# Side-chain chemistry at a minibinder interface with FolD

This site on bifunctional protein FolD from Lactobacillales posed a mixed chemical problem. Its strands offered backbone groups in need of hydrogen-bond partners, while hydrophobic side chains lay close to charged ones. A binder had to cover the greasy surface without leaving polar groups buried and unsatisfied.

Target sequence: MFRMPEATTQADLLAKVAELNHDPDIDAILVQLPLPSGLDEQAVIDAIDPDKDVDGFSPVSVGRLWANEPTVVASTPYGIMALLDAYDIDVAGKRVVIIGRSNIVGRPLAGLMVNHDATVTIAHSKTRDLKQLAKEADILVVAVGVPHFIGADAVKPGAVVIDVGISRGADGKLLGDVDEAAVAPIASAITPVPGGVGPMTIASLMAHDSDLG

Starting minibinder, 74 residues: RYFYVFALRNRPIVDLLEAGKSVTPETDGDPYIDSRTAKRLSKNDYILIEEADGESWTFLFEKDGDRVRTLARL

A model of the two together, with the target as the first chain:
């Protein structure tokens, strides 16, 4: 890890990225966003070697994902697929409804789900009849960042519900996009908040092989 | 004040874990890392957790022959 001073110039940052790109012993590069004011974030993202891009934000990485070619995938979409696999939930042939179309979750997840033979619907703020559409899902993914956006009236009995949204409530408590208390009796599985997709994925991976060291 | 650039050298981590050895912040690591935990998940898949300044970063990577490739950041 390199601690870069806030006074780092655009030229110095791009030179550092170029140095790391050309180092054969470096497998991955991450530039943590947001950058200090005055630095061009997109120029830095575009400068990272696509084969070393751990965030999957490069246009090359996005293109590879949709072409079903090997690539790095953004963390939350990858974590969702790994979590489903860890719980023996097969997405092939399933109706997957993804509510939310961000570049970090909804869009890359749709590509991954299609690449795993799911039938995918992407819904968003302009979607008509959203609750009816959501009720068709065998797997419902909610990633809108609105506390308790989805309740029992939008969930098919036996659906798997993935709550991606995390918001802070008035008391600093974390809230998901799904009303877990209302949905848990209906769903076959639901991710909690806190301790949802990211933490559950890491914990599942660590616990599964803990005896091997 | 600072912003972070990560550069991962995962081949030495793979070699240590295959030899049954532990990974430490000093093992081919950046002196600014407070904690480094690595584990072999399967024959070819590995996880690395790095902590610094109250923050945590988790990386998944695979061994593909003599090559190491990052799969995701969690």
């Amino acid at each position: 890890m390199f601690r870069m001073p806030e006074a780092t110039t655009q030229a110095d940052l791009l030179a550092k990225v170029a140095e790391l790109n050309h180092d054969p012993d470096i497998d991955a590069i991450l530039v943590q966003l947001p950058l200090p004011s005055g630095l061009d974030e997109q120029a830095v993202i575009d400068a990272i070697d696509p084969d070393k891009d751990v965030d999957g934000f490069s246009p090359v990485s996005v293109g590879r994902l949709w072409a079903n070619e090997p690539t790095v995938v953004a963390s939350t979409p990858y974590g969702i697929m790994a979590l489903l696999d860890a719980y023996d939930i097969d997405v092939a042939g399933k109706r997957v409804v993804i509510i939310g179309r961000s570049n970090i979750v909804g869009r890359p997840l749709a590509g991954l789900m299609v690449n795993h033979d799911a039938t995918v619907t992407i819904a968003h703020s302009k979607t008509r009849d959203l609750k009816q559409l959501a009720k068709e899902a065998d797997i419902l993914v909610v990633a809108v960042g609105v506390p308790h956006f989805i309740g029992a009236d939008a969930v098919k009995p036996g659906a798997v519900v993935i709550d991606v949204g995390i918001s802070r409530g008035a008391d600093g408590k974390l809230l998901g996009d799904v009303d877990e208390a209302a949905v848990a009796p209906i769903a076959s599985a639901i991710t909690p908040v806190p301790g949802g997709v990211g933490p559950m994925t890491i914990a599942s991976l660590m616990a599964h092989d803990s005896d091997l060291g | 004040r600072y912003f972070y650039v990560f550069a991962l050298r995962n081949r030495p981590i793979v070699d240590l874990l295959e030899a049954g050895k532990s990974v430490t912040p000093e093992t081919d690591g950046d002196p600014y890392i407070d904690s480094r935990t690595a584990k072999r998940l399967s024959k070819n898949d590995y996880i690395l957790i790095e902590e610094a300044d109250g923050e945590s970063w988790t990386f998944l990577f695979e061994k593909d022959g003599d090559r190491v490739r990052t799969l995701a950041r969690l």

Structures and outcomes alike were computed, with a predicted interface rather than an assay deciding each verdict. Every change was made to the binder, and each trial was built on and compared with the best design so far, called the reference.

## Trial 1

Introduced into the starting binder, p.Leu60Ala and p.Leu74Ile were neutral for predicted binding. Alanine in binder strand 4 gave up leucine's contacts with target Tyr78 and Leu205, while the terminal isoleucine still met target Ile202. The lost packing seemed dispensable here, and the reference stood.

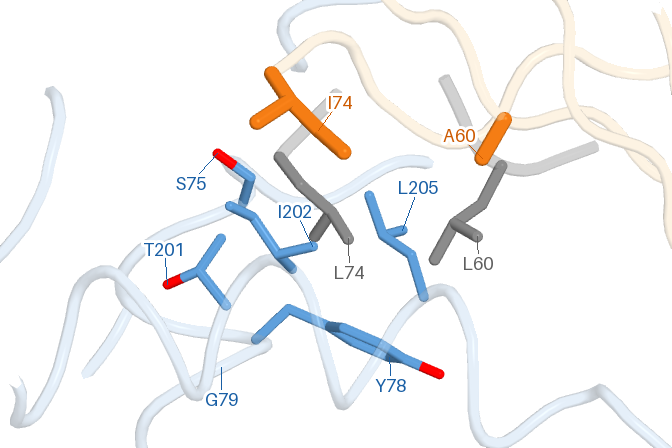
Changes p.Leu60Ala and p.Leu74Ile near target Tyr78, Ile202 and Leu205, with old side chains gray, new ones orange and target residues blue. Only one of the repeated predictions is pictured each time, with dashes for its possible hydrogen bonds; only those that persist from model to model count as bonds in the text.

## Trial 2

With p.Phe6Asp and p.Leu41Phe in place, the binder was predicted to fall far short of the reference. No reliable pose emerged. Binder Phe6 had lain against target Met1 and Leu30, and binder Leu41 against target Leu205. Burying a carboxylate in strand 1 or crowding strand 2 with a ring could each have been responsible.

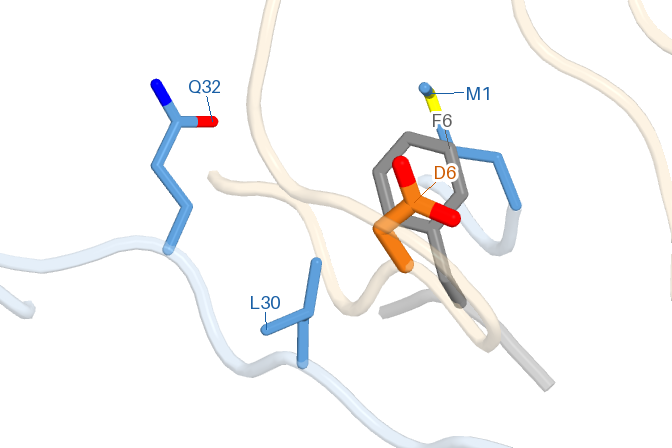
Change p.Phe6Asp beside target Met1, Leu30 and Gln32.

## Trial 3

Once p.Tyr32Phe and p.Leu74Ile were introduced, the modelled interaction persisted essentially unaltered. Binder Phe32, in a loop, kept target Arg3 and added Met1, while binder Ile74 reached target Tyr78 and Thr201 as well as Ile202. The wider contact brought no evident benefit, and neither change was kept.

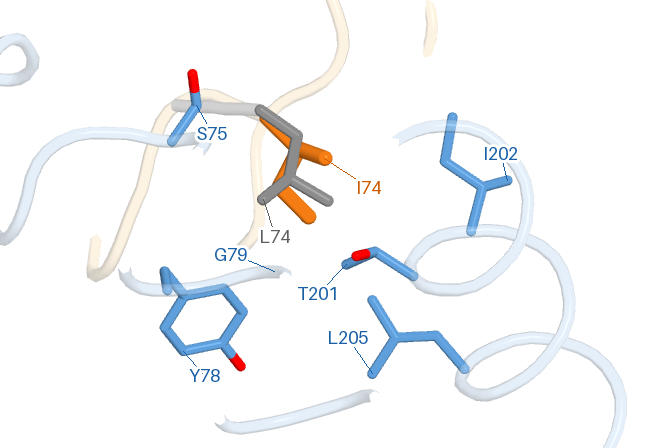
Change p.Leu74Ile beside target Tyr78, Thr201 and Ile202.

## Trial 4

Next came p.Tyr32Phe and p.Val68Phe. Predicted affinity improved greatly, and both entered the reference. Binder Phe32 again touched target Met1 and Arg3. Binder Phe68 lay against target Asp27 as valine had, but its strand 5 neighbours Arg69 and Thr70 gained target Pro70 and Val72, respectively. Since p.Tyr32Phe had been part of a neutral pair, the ring at position 68 was the likelier contributor, perhaps by reseating the strand, though it was not tested alone.

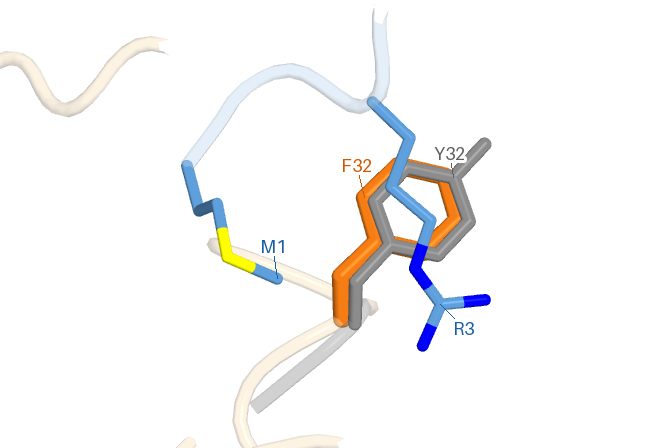
Change p.Tyr32Phe beside target Met1 and Arg3.

## Trial 5

Introduced together, p.Asp30Ile, p.Ala52Tyr and p.Arg73Gln were a large setback for predicted binding. The variant could not be placed with confidence. Binder Asp30 had hydrogen-bonded to the backbone of target Met1, which binder Ala52 also touched, and binder Arg73 had formed a salt bridge with target Asp55. Lost polar bonds or crowding by tyrosine were plausible causes, but could not be separated.

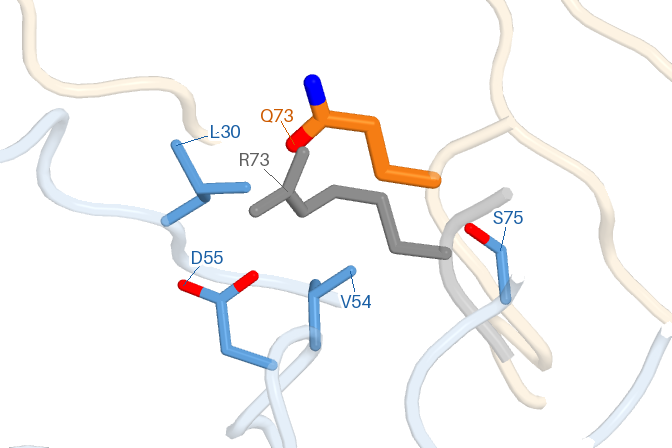
Change p.Arg73Gln among target Leu30, Val54, Asp55 and Ser75.

## Trial 6

With p.Arg9Met, p.Leu60Ile and p.Arg73Leu in place, the binder was predicted to match the reference, which was retained. Binder position 9 lost its salt bridges to target Asp23 and Asp25, and position 73 its bridge to target Asp55, yet both kept their packing. Binder Ile60 still met target Tyr78. The charges appeared dispensable, although a new backbone hydrogen bond between binder Thr70 and target Val72 may have compensated.

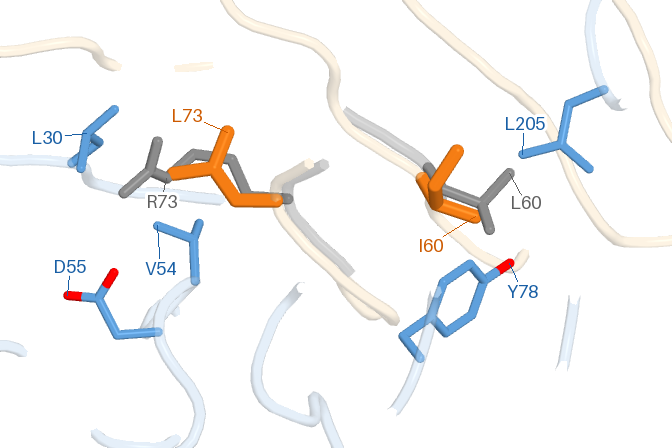
Changes p.Arg73Leu and p.Leu60Ile near target Leu30, Val54, Asp55 and Tyr78.

## Trial 7

Once p.Arg1Gln, p.Phe6Ile and p.Leu74Gln were introduced, the modelled interaction strengthened, and all three were carried forward. Binder Gln1 added packing against target Glu6. Binder Ile6 kept its backbone bond to target Leu30, though here it packed only against target Met1. Binder Gln74 left target Tyr78 and hydrogen-bonded to the backbone of target Ile202, which a leucine side chain cannot do. That bond may have helped, but the gain belonged to the set.

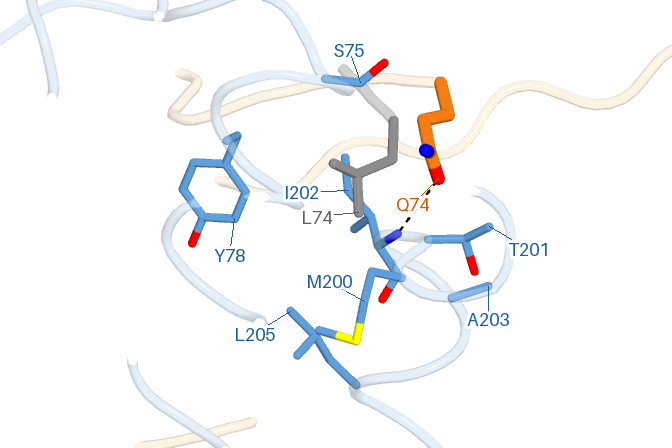
Change p.Leu74Gln beside target Tyr78, Thr201 and Ile202.

## Trial 8

The changes were p.Arg9Ile, p.Leu41Phe and p.Asp53His. Predicted affinity worsened sharply, leaving no trustworthy pose. Binder Arg9 had paired with target Asp23 and Asp25, and binder Asp53 with target Arg3, while binder Leu41 had only grazed target Leu205. Methionine had been tolerated at position 9, so losing that charge seemed a weaker explanation than isoleucine's branching, the loss of binder Asp53 or the ring at position 41.

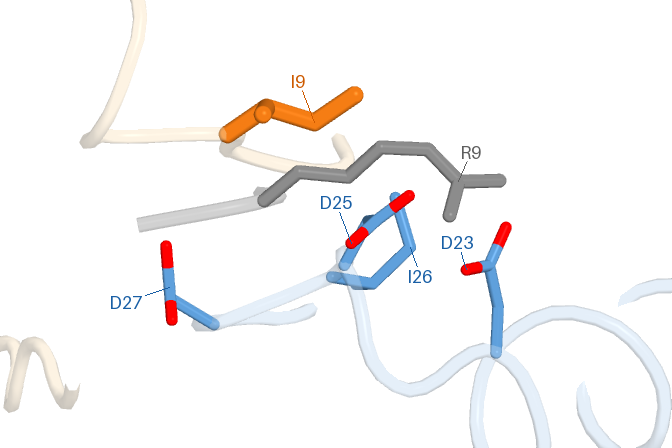
Change p.Arg9Ile beside target Asp23, Asp25 and Ile26.

## Trial 9

Introduced into the reference, p.Asn10Tyr, p.Asp45Arg and p.Glu50Val were an improvement for predicted binding, and all were kept. Tyr10, in the binder's helix, preserved the backbone hydrogen bond to target Asp27 and extended its packing to target Ala28. In binder strand 3, Arg45 just brushed target Tyr78, and position 50 still had no stable partner. The ring may have helped, as may shedding negative charge opposite an aspartate-rich site.

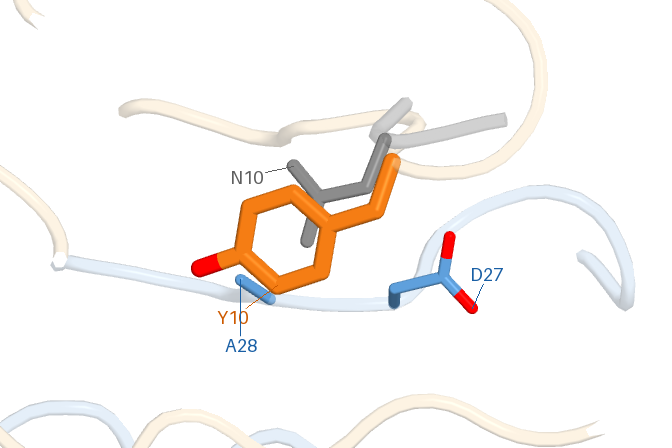
Change p.Asn10Tyr beside target Asp27 and Ala28.

## Trial 10

With p.Arg11Val, p.Leu41Phe and p.Ser42Ala in place, the binder was predicted to underperform the reference by a wide margin. Its placement became uncertain. Binder Arg11 had scarcely reached target Asp27 and binder Ser42 had made no lasting contact, whereas binder Leu41 had rested on target Met206. Three severe losses now shared p.Leu41Phe, suggesting that a rigid ring fitted poorly against this target helix, although none isolated it.

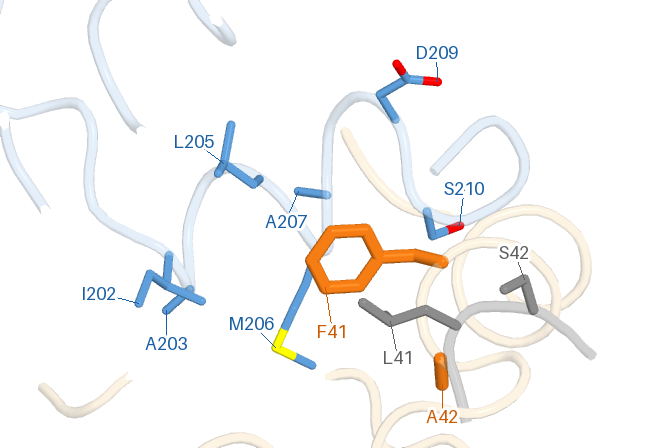
Changes p.Leu41Phe and p.Ser42Ala, laid onto the earlier design's pose, near target Leu205 and Met206.

## Trial 11

Once p.Tyr10Phe and p.Phe32Ser were introduced, the predicted interaction held about level, and the reference stayed. Binder Phe10 reproduced tyrosine's contacts with target Asp27 and Ala28, implying that the hydroxyl mattered little. Binder Ser32 gave up packing against target Arg3 but hydrogen-bonded to the backbone of target Met1, possibly standing in for the bond that binder Asp30 lost there.

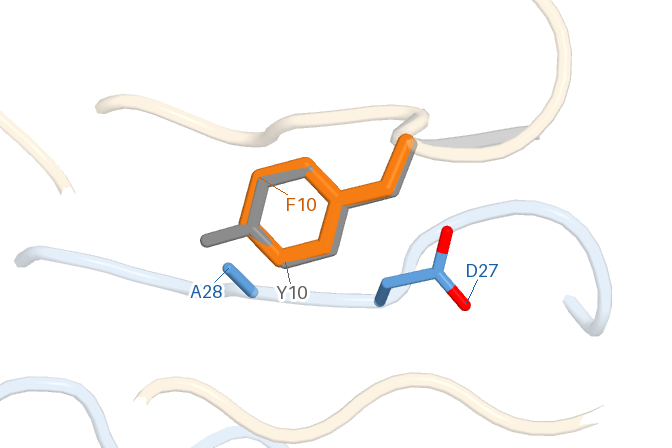
Change p.Tyr10Phe beside target Asp27 and Ala28.

## Trial 12

This trial combined p.Gln1Ser, p.Tyr10Phe and p.Ile47Val. Predicted affinity was maintained, and none was adopted. Binder Ser1 added a hydrogen bond to target Glu6, and binder Phe10 again behaved like tyrosine. The shorter Val47 in binder strand 3 kept target Met206 but lost Ile202. These effects were presumably small or offsetting.

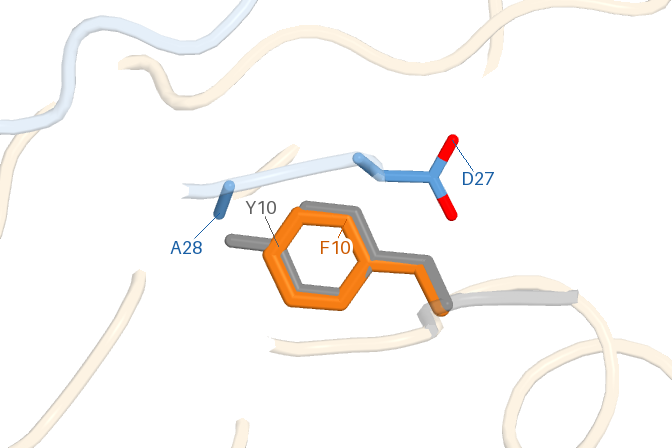
Change p.Tyr10Phe with target Asp27 and Ala28.

## Trial 13

Introduced as a pair, p.Phe3Arg and p.Arg69Thr were a setback for predicted binding. Phe3, in binder strand 1, had nestled among target Met4, Pro5, Thr8, Leu13, Leu35, Pro36 and Leu39. Arginine kept only Met4 of these and turned toward target Gln32 and Pro34, as might be expected of a charge avoiding a hydrophobic pocket. Binder position 69 also lost target Pro70, so the vacated pocket was the likely cause but perhaps not the only one.

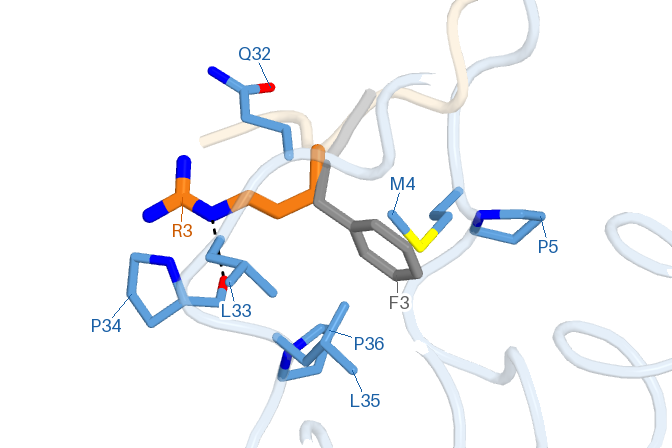
Change p.Phe3Arg among target Met4, Gln32, Pro34 and Leu35.

## Trial 14

With p.Arg45Glu and p.Thr70Lys in place, the binder was predicted to underperform the reference. Binder Glu45 lost arginine's faint touch on target Tyr78. Binder Lys70 kept target Val54 and Val72, reached Lys52, and hydrogen-bonded to the target backbone at Asp27, Asp51 and Val72. These richer contacts did not explain the decline. Desolvating lysine or restoring negative charge at position 45 may have outweighed them.

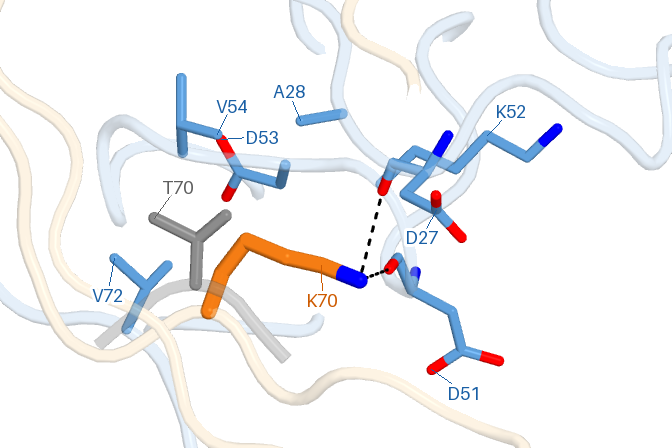
Change p.Thr70Lys among target Asp27, Asp51, Lys52, Val54 and Val72.

## Trial 15

Once p.Gln1Lys, p.Leu41Met and p.Leu60Phe were introduced, the computed interaction remained much the same, so the reference stood. Binder Lys1 kept the backbone bond to target Glu6, and binder Phe60 covered target Tyr78 and Ile202 as leucine had. Binder Met41 touched target Leu205 as well as Met206, suggesting that a flexible chain could settle where a ring could not.

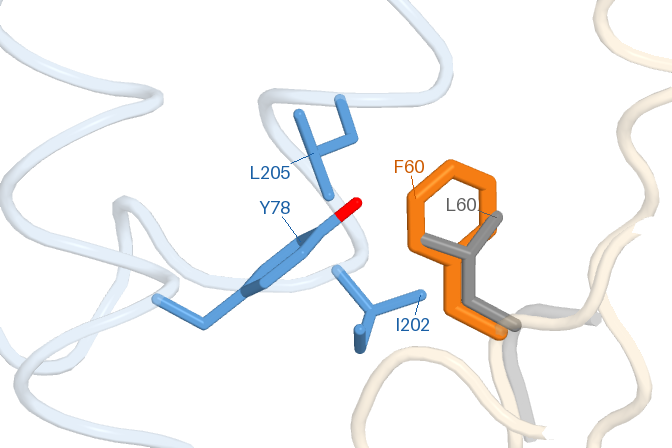
Change p.Leu60Phe beside target Tyr78, Ile202 and Leu205.

## Trial 16

Next came p.Tyr10Met, p.Arg73Lys and p.Gln74Leu. Predicted affinity worsened. Binder Lys73 preserved the salt bridge to target Asp55, but binder Met10 lost target Ala28, and binder Leu74 regained target Tyr78 while forfeiting the hydrogen bond to target Ile202. Features acquired in trials 7 and 9 thus vanished together, which supported their value without showing which mattered more.

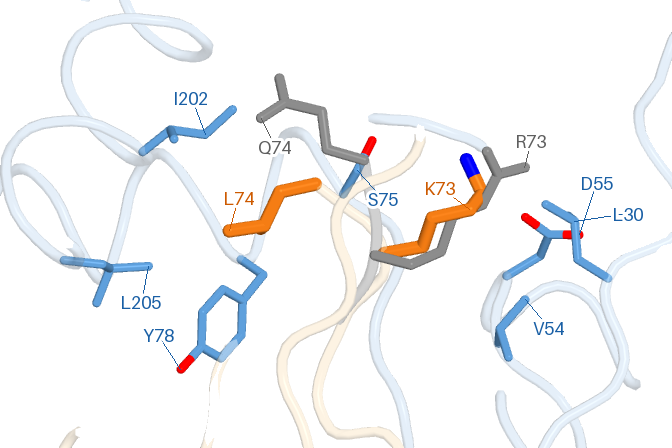
Changes p.Arg73Lys and p.Gln74Leu near target Asp55, Tyr78 and Ile202.

## Trial 17

Introduced together, p.Tyr10Phe, p.Phe32Ser and p.Ala72Leu were neutral for predicted binding and were not kept. The first two repeated their contacts from trial 11. Leu72, in binder strand 5, met target Tyr78 and Ile202 as alanine had, while binder Leu60 lost that tyrosine. The extra bulk may simply have displaced a neighbour's packing.

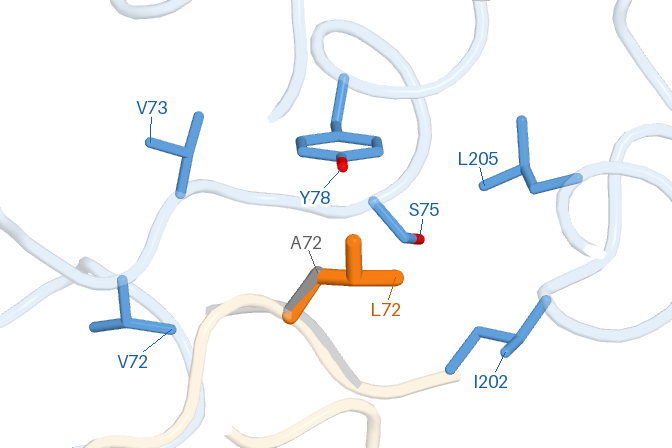
Change p.Ala72Leu beside target Ser75, Tyr78 and Ile202.

## Trial 18

With p.Gln1Ser and p.Ile6Leu in place, the binder was predicted to match the reference, and did not replace it. Binder Ser1 touched target Glu6 without the former backbone bond. Binder Leu6 retained both the packing against target Met1 and Leu30 and the backbone bond to the latter, consistent with a position that accepted several hydrophobic shapes.

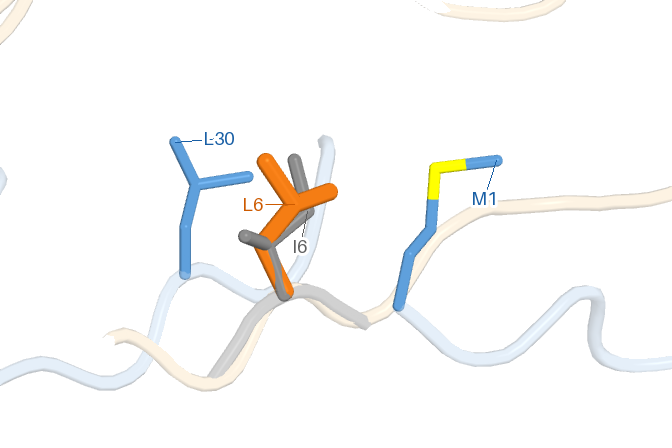
Change p.Ile6Leu beside target Met1 and Leu30.

## What this target wants from a binder

The best design came from trial 9. It had a confidently modelled interface and was predicted to bind far better than the start. It carried p.Arg1Gln, p.Phe6Ile, p.Asn10Tyr, p.Tyr32Phe, p.Asp45Arg, p.Glu50Val, p.Val68Phe and p.Leu74Gln.

Final sequence: QYFYVIALRYRPIVDLLEAGKSVTPETDGDPFIDSRTAKRLSKNRYILIVEADGESWTFLFEKDGDRFRTLARQ

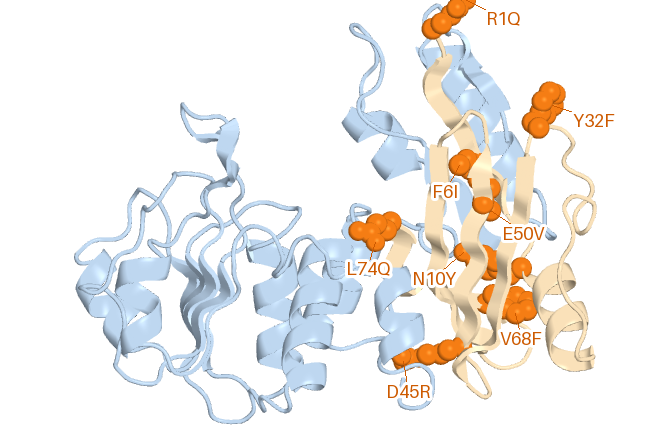
The whole final complex, with the target pale blue, the binder pale orange and side chains that differ from the start as orange spheres.

The predictions favored a binder whose first strand paired with the target backbone, placing phenylalanine at position 3 in the hydrophobic pocket and a nonpolar residue at 6 against target Met1 and Leu30. Around this core they favored aromatic rings at binder positions 10 and 68 beside target Asp27, leucine or methionine at 41 against target Met206, and glutamine at 74 within reach of the backbone of target Ile202. Binder positions 1, 32, 60 and 72 were permissive, and the arginines at 9 and 73 could give way to hydrophobic chains that preserved their packing.

The predictions argued against a charge at binder position 3 or 6, lysine at 70 combined with glutamate at 45, and most consistently phenylalanine at 41. They also disfavored sets that removed binder Asp30 or Asp53, which held the target's amino-terminal segment. Because every trial combined changes, each preference remained an inference.